Nanobody design against a DUF2969 domain-containing protein

The target was a DUF2969 domain-containing protein from Enterococcaceae.

Target sequence: MKKNKDIEVRIEETKKTISGSTYDVTELYIGKKKIGEVLAYGPKEFQSFMDNEELGASKSLDLAIESIIRQWNLHE

Starting nanobody, numbered sequentially along the chain: QLQLVESGGGLVQAGGSMRLSCAASRNVKYWLVGWHRQAPGKQRELVAKIIGSNTDYADSVKGRFTISRDNTKNTVYLQMNSLKVEDTAVYYCAAYDFARSKDYWGQGTQVTVSS

The two are predicted to dock like this:
Amino acid sequence: MKKNKDIEVRIEETKKTISGSTYDVTELYIGKKKIGEVLAYGPKEFQSFMDNEELGASKSLDLAIESIIRQWNLHE
Amino acid sequence: QLQLVESGGGLVQAGGSMRLSCAASRNVKYWLVGWHRQAPGKQRELVAKIIGSNTDYADSVKGRFTISRDNTKNTVYLQMNSLKVEDTAVYYCAAYDFARSKDYWGQGTQVTVSS
């Protein structure tokens, strides 16, 4: 939302099965480029990833998404 | 790149206890880390896994095995109590890098439970 070019972030919900457990994954895109993703692994446990690296954990999906968007804006 | 090195395996009598260690070459705080085992002639099976505060176990080891981690040492443990002959297997540490969708595996450590 804070991009100078009015670029919208698109969110896609998916799932990944790892070692017999299924995890909810939220993917963030600008156009065709995935800019980050969020792994939900508990009710208040969300991990954000960007550029194949861990950004950190958050207690809500909204906070996890916000952390990715904030980081993206810093790398314009 | 991640290297995983298992240690702590060996020979133990049935009813005994043993602790396995999996030392990671980097921080795996946000990774899914698990112990798997493979007995001769059998398929590899998940024994226990940990991510964040969440742990999960195979039914065959519940109440006997405990997975834990010490993030200050980049190490994941498997405490095995009340060991049975059927627990005899090569035990592998595995870590899943969610960011890169990639598995990393250790070389394994042999656990042999004698009656």

All structures and binding changes described here were computed predictions, not measurements.

The first candidate carried Y30F in CDR1, and predicted binding was essentially unchanged. The tyrosine had rested against target Q47, E54 and G56. Phenylalanine kept those contacts, reached target A57 and made a backbone hydrogen bond to Q47, suggesting that the ring could do without its hydroxyl here. The starting design remained the incumbent, the best design so far.

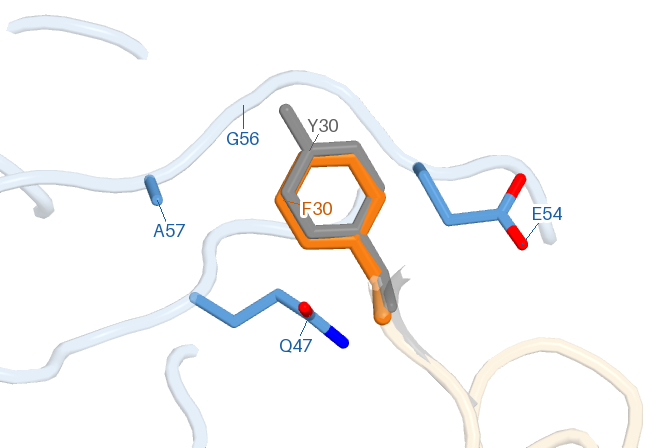
Y30F beside target Q47, E54, G56 and A57, with the old side chain gray, the new one orange and target residues blue. Throughout, dashed lines are the polar contacts of just the one model drawn; the description keeps to bonds found in a majority of the models.

With W31M in CDR1 and T55I in CDR2, predicted affinity rose. The tryptophan had packed against target E54 and hydrogen-bonded to it, whereas methionine only grazed it. Binder position 55 had no lasting target contact before or after. Elsewhere, binder R100 gained a salt bridge to target E54 and binder F98 met target Y23, while binder N54 lost its hydrogen bond to target E45. Removing the bulky indole may have freed the target's E54 for the arginine, but neither change could be credited separately. Both were carried forward.

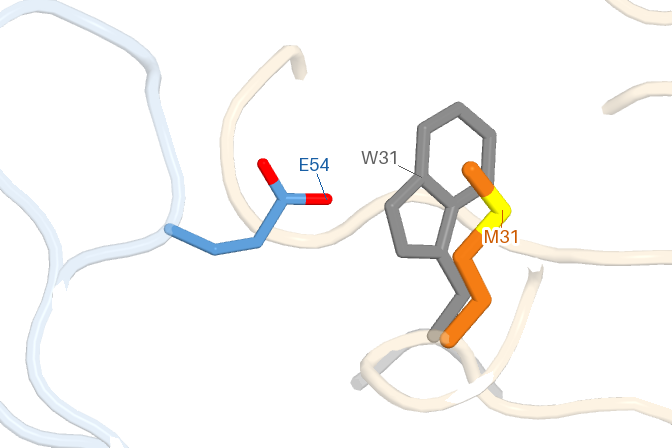
W31M beside target E54.

Pairing Y30R with R100G in CDR3 sent computed binding sharply down. The changes removed a ring lying against target Q47 and E54 and the arginine that formed a salt bridge with that same glutamate. No reliable bound arrangement emerged, so the new contacts were unknown, though losing both holds on this patch was a plausible cause.

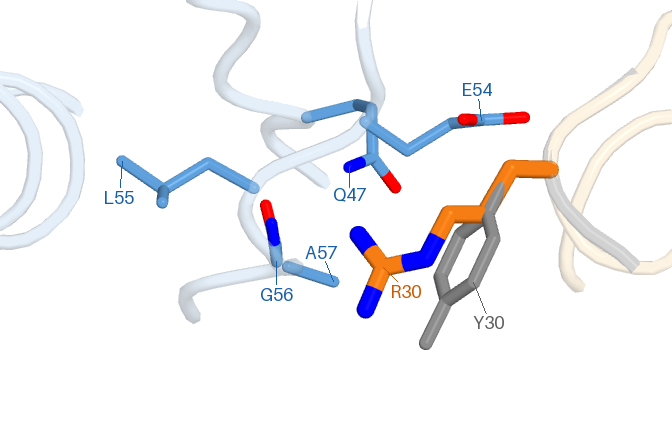
Y30R, with the variant laid onto the earlier design's pose, near target Q47, E54, L55, G56 and A57.

A candidate combining G52A in CDR2 with R100K was predicted to bind far worse than the incumbent. Binder G52 had lightly touched target Y41 and E45, and binder R100 had paired with target E54. The candidate could not be placed with confidence. Lysine preserved the positive charge, so its different reach, the added methyl at position 52, or both may have been responsible.

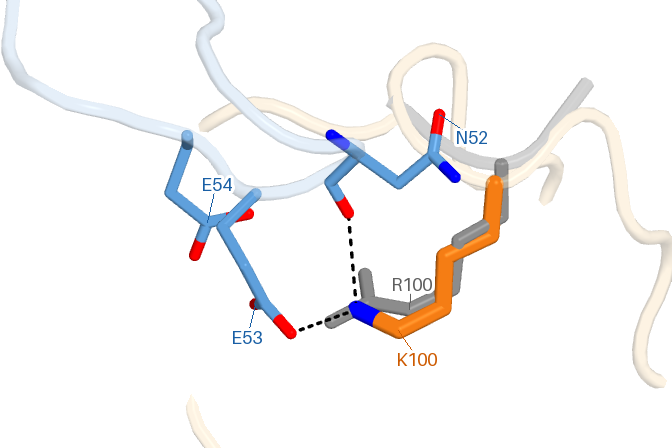
R100K near target N52, E53 and E54.

Predicted binding was reduced by N54L in CDR2 together with R100S. Binder N54 had hydrogen-bonded to the backbone of target Y41. Leucine made a backbone hydrogen bond to that residue and packed against target Y41, E45 and A57, while serine gave up the salt bridge to target E54. The nanobody shifted, gaining contacts through its L32 and H36 but losing Y30's packing on target Q47 and the hydrogen bonds from its K49 and S53 to target S21 and E45. The added packing apparently did not repay the lost polar contacts.

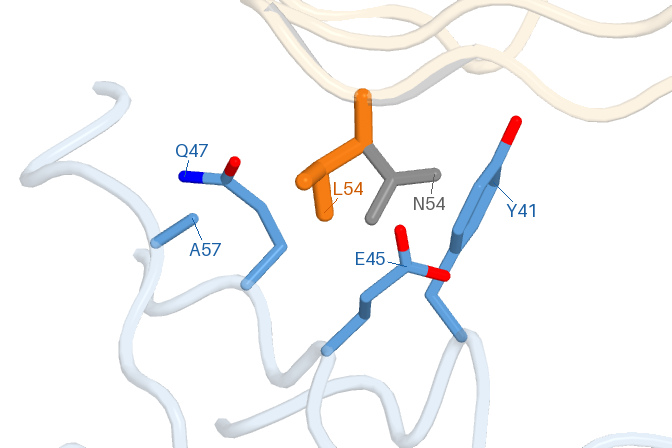
N54L, with the old binder laid onto the new pose, near target Y41, E45, Q47 and A57.

The CDR2 change I51T made predicted affinity rise substantially. Isoleucine had packed against target Y41. Threonine kept that contact and added both packing and a hydrogen bond to target Y23. Both side chains branch close to the backbone, but threonine offers a hydroxyl, which probably suited this pair of partly polar rings. Binder Y30 also gained a backbone hydrogen bond to target Y41 and contact with target F49, and binder N54 recovered its bond to target E45. The like-charge approach of binder D97 to target E54 disappeared, as did the R100 salt bridge and binder F98's contact with target K16. This candidate became the incumbent.

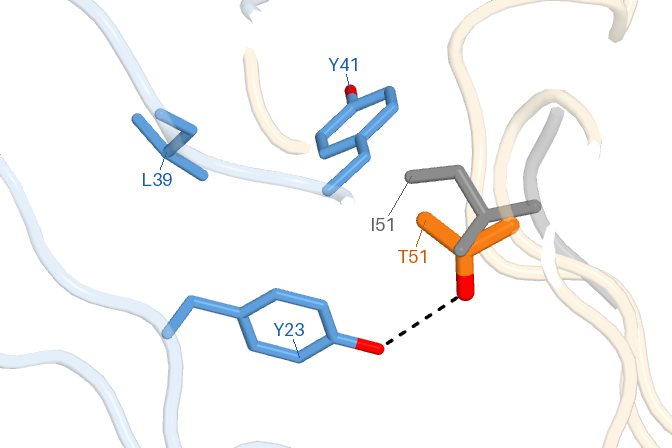
I51T among target Y23, L39 and Y41.

Computed binding went down with S101K in CDR3. Serine had only brushed target K16, and lysine put a second positive charge beside it. Binder D97 again approached target E54, and binder Y30 lost contact with target F49. The salt bridge from binder R100 to target E54 returned, but the repulsions and lost packing seemed to outweigh it.

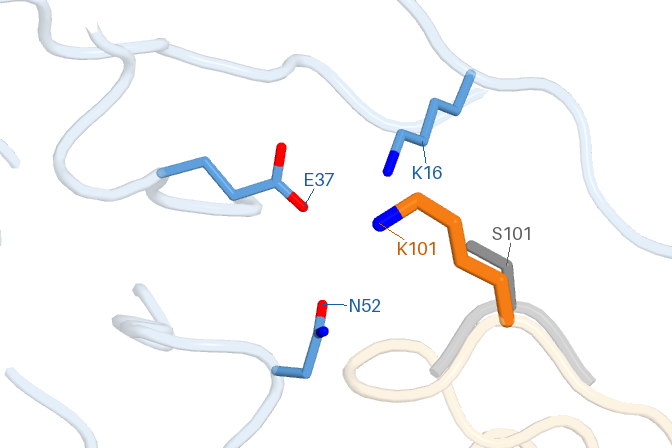
S101K near target K16, E37 and N52.

When Y30N and G52A were made together, predicted affinity fell steeply. Binder Y30 had lain against target Q47, F49 and E54 and made a backbone hydrogen bond to Y41, whereas asparagine held no consistent contact. The nanobody moved, with its A52 forming a backbone hydrogen bond to target E54. Despite other new contacts, binder T51 lost its hold on target Y23 and binder K49 its bond to target S21. Either change could have driven the rearrangement.

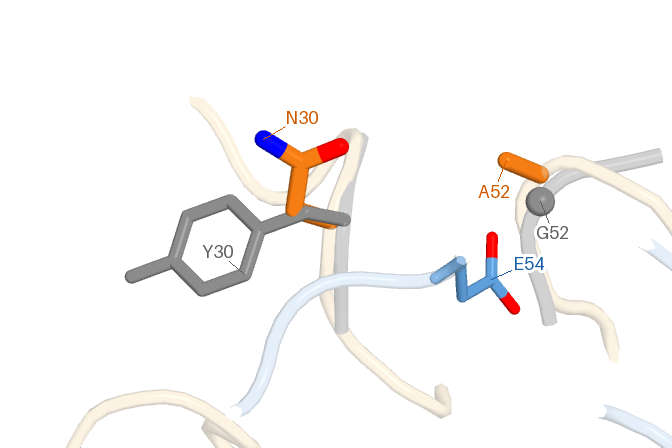
Y30N and G52A, with the old binder laid onto the new pose and target E54 drawn.

G52Y on its own was predicted to bind much worse. Glycine had made only glancing contact with target Y41 and E45, and the tyrosine variant yielded no trustworthy complex. The position may have had little room for a side chain, or CDR2 may have needed a backbone shape that glycine adopts most easily.

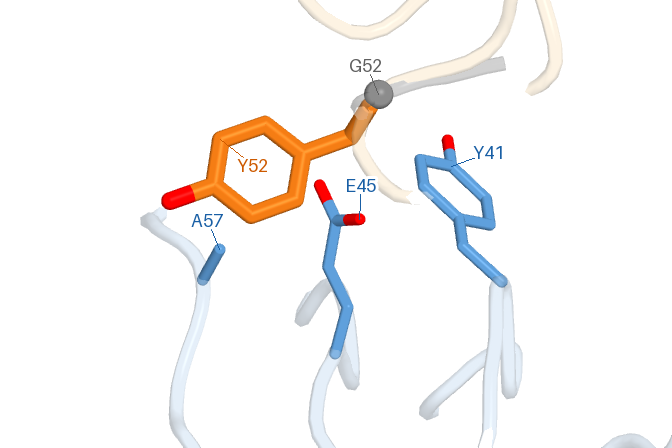
G52Y, with the variant laid onto the earlier design's pose, near target Y41, E45 and A57.

Y96L in CDR3 greatly reduced predicted binding. Tyrosine had packed against target I18, and with leucine the nanobody's placement became uncertain. Hydrophobic character alone therefore seemed insufficient. The broad ring may have covered I18 better or supported the CDR3 loop.

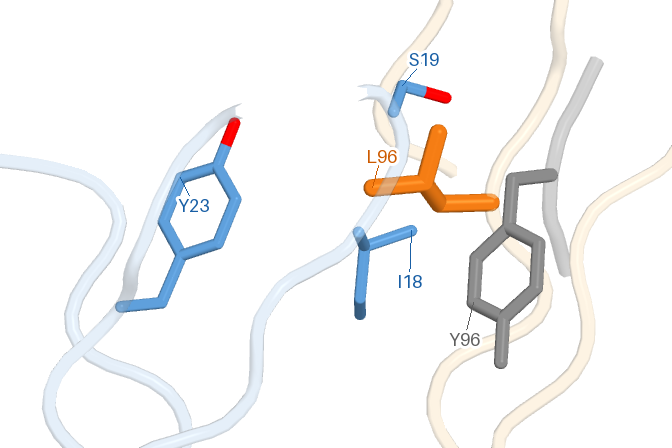
Y96L near target I18, S19 and Y23.

For Y30N combined with S53E in CDR2, computed binding went down markedly. Asparagine kept the backbone hydrogen bond to target Y41 and contact with target E54, but lost the packing against Q47 and F49. Binder S53 had hydrogen-bonded to target E45 through both backbone and side chain. Glutamate kept only the backbone bond and set one acidic residue against another. Binder D97 also drew near target E54. Lost packing and charge repulsion probably both contributed, though their shares could not be separated.

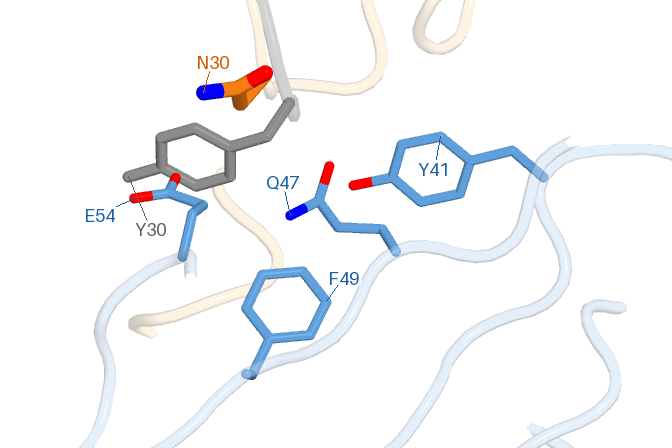
Y30N beside target Y41, Q47, F49 and E54.

K29A in CDR1 improved predicted binding. Neither lysine nor alanine made a sustained contact with the target, so direct contacts did not explain the result. An effect on the loop that presents neighboring binder Y30 was one possibility. The change joined W31M, I51T and T55I in the incumbent.

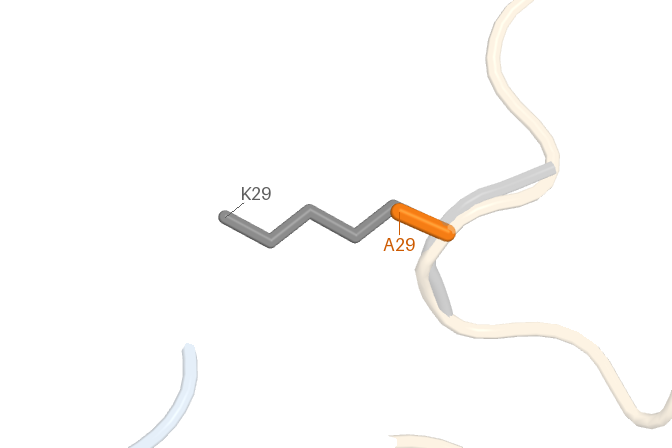
K29A, with no target residue close enough to be drawn.

With Y30R alone, predicted affinity fell. In the incumbent, Y30 packed against target Q47, F49 and E54 and also hydrogen-bonded to E54. Arginine kept the backbone bond to target Y41, packed against Y41 and E54, and formed a salt bridge to target E45 and a hydrogen bond to Q47. However, it no longer packed on Q47 or F49, and binder D97 came close to target E54. The ring's fit appeared to be worth more than the new polar contacts.

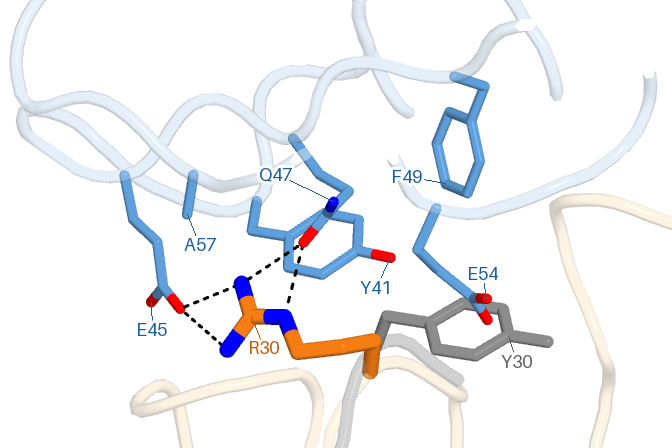
Y30R among target Y41, E45, Q47, F49, E54 and A57.

The candidate carrying Y30R and Y96T was predicted to bind far worse. It lacked two aromatic rings, one that had met target Q47, F49 and E54 and one that had met target I18, and no dependable pose was found. Because Y30R alone had cost less, the comparison suggested that the small threonine added a penalty of its own.

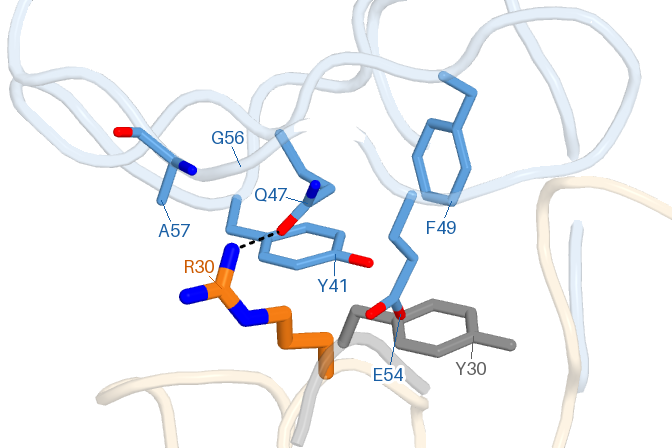
Y30R near target Y41, Q47, F49, E54, G56 and A57.

Predicted binding was severely reduced by G52H. Histidine replaced the glycine that skimmed target Y41 and E45, and the complex could not be modelled with confidence. As with tyrosine at this position, crowding or a strained loop was a reasonable inference.

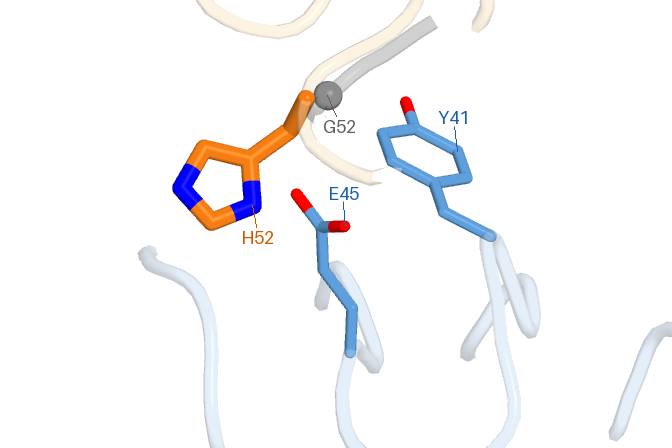
G52H, with the variant laid onto the earlier design's pose, near target Y41 and E45.

After L32F in CDR1, computed binding went down. Leucine had fitted against target I18, S19 and Y23. Phenylalanine left S19 and extended to target L39 and Y41, while binder Y96 and F98 picked up contact with target K16, and F98 with target E37. At the same time, binder T51 lost its hydrogen bond and packing with target Y23, and F98 lost that tyrosine too. The larger ring probably disturbed its neighbors' more useful interactions.

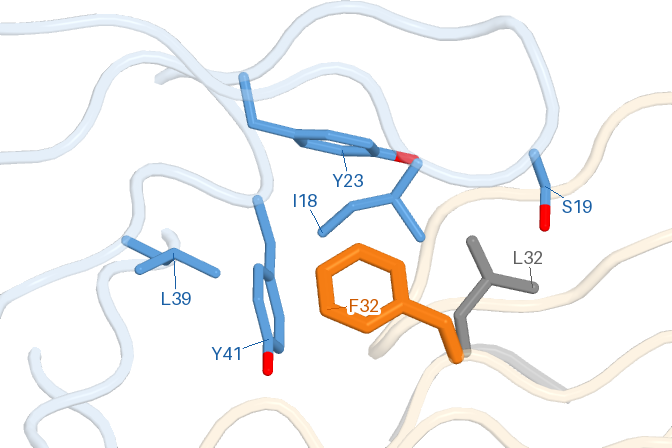
L32F among target I18, S19, Y23, L39 and Y41.

R100G as a single change lowered predicted affinity. In this incumbent the arginine only brushed target N52, E53 and E54, and glycine made no stable contact. So small a difference in contacts did not readily explain the drop. A positive charge may have helped near the two glutamates even without a salt bridge, or glycine may have loosened CDR3.

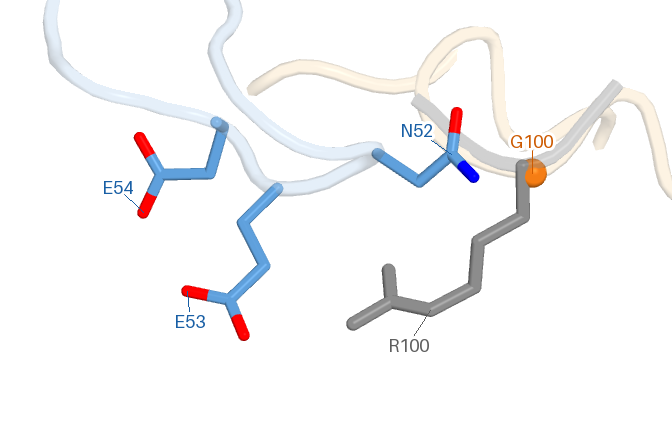
R100G near target N52, E53 and E54.

A99Q in CDR3 brought a large fall in predicted affinity. Alanine had nestled against target F49, N52 and E53, and glutamine retained only F49. A new backbone hydrogen bond from binder F98 to target K16 did not compensate. The site seemed to accommodate a methyl group much better than a long polar side chain.

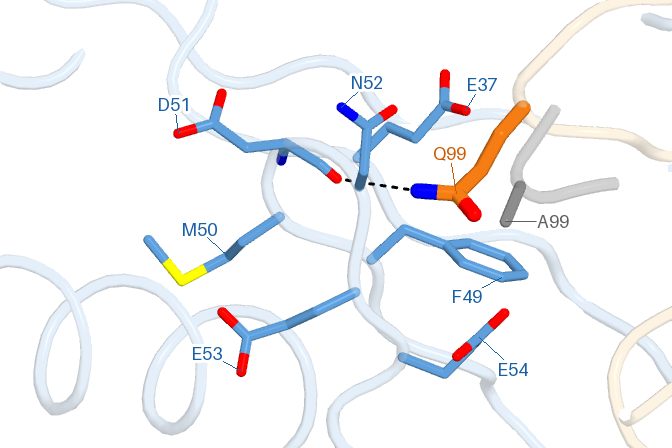
A99Q near target E37, F49, N52, E53 and E54.

With the reversion T51I, the nanobody was predicted to bind much worse. Isoleucine still packed against target Y41 but lost both the hydrogen bond and the packing with target Y23. Binder Y30 and F98 also lost their contacts with Y41. New hydrogen bonds from binder R100 to the backbone of target N52 and from binder S101 to target K16 did not make up for this, supporting the idea that threonine helped seat the surrounding interface.

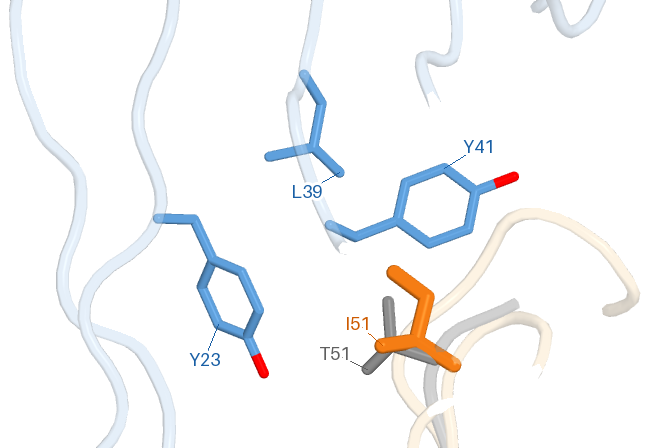
T51I among target Y23, L39 and Y41.

The best design overall carried K29A, W31M, I51T and T55I. It was predicted to bind far better than the starting nanobody, and its interface was modelled with confidence.

Final sequence: QLQLVESGGGLVQAGGSMRLSCAASRNVAYMLVGWHRQAPGKQRELVAKITGSNIDYADSVKGRFTISRDNTKNTVYLQMNSLKVEDTAVYYCAAYDFARSKDYWGQGTQVTVSS

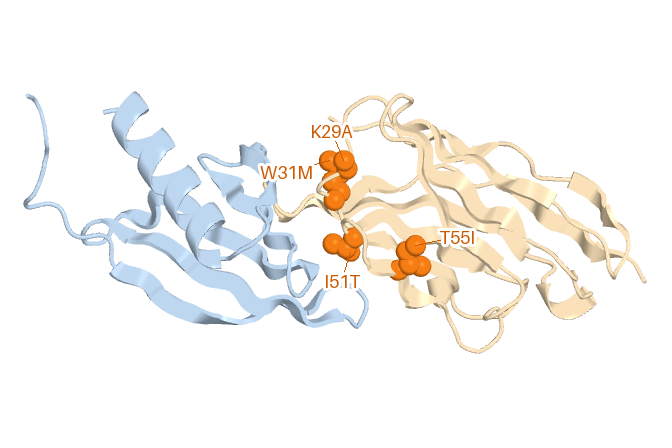
The final complex, with the target pale blue, the binder pale orange and the side chains changed from the start as orange spheres.

The predictions favored a binder that combined close packing around target I18, Y23, Y41 and F49 with hydrogen bonds from CDR2. The clearest preference was for the small, hydroxyl-bearing threonine at binder position 51, bonded to target Y23. Nearby, binder K49 bonded to target S21 and the S19 backbone, while the neutral polar S53 and N54 engaged target E45. Binder position 30 favored an aromatic ring against target Q47, F49 and E54, position 96 a tyrosine against target I18, and position 32 a leucine over a bulkier ring. Binder F98 covered target Y23, L39, Y41 and F49, although neither it nor K49 was varied.

The predictions also favored keeping binder G52 and A99 small and retaining R100, with A29 and the M31 and I55 pair helping for less certain reasons. They argued against enlarging binder positions 32, 52 or 99, removing the rings at 30 or 96, and placing a positive charge beside target K16 or, more tentatively, a negative one beside target E45. New contacts did not improve predicted binding when they came at the expense of the hold on target Y23 or the ring packing at binder position 30.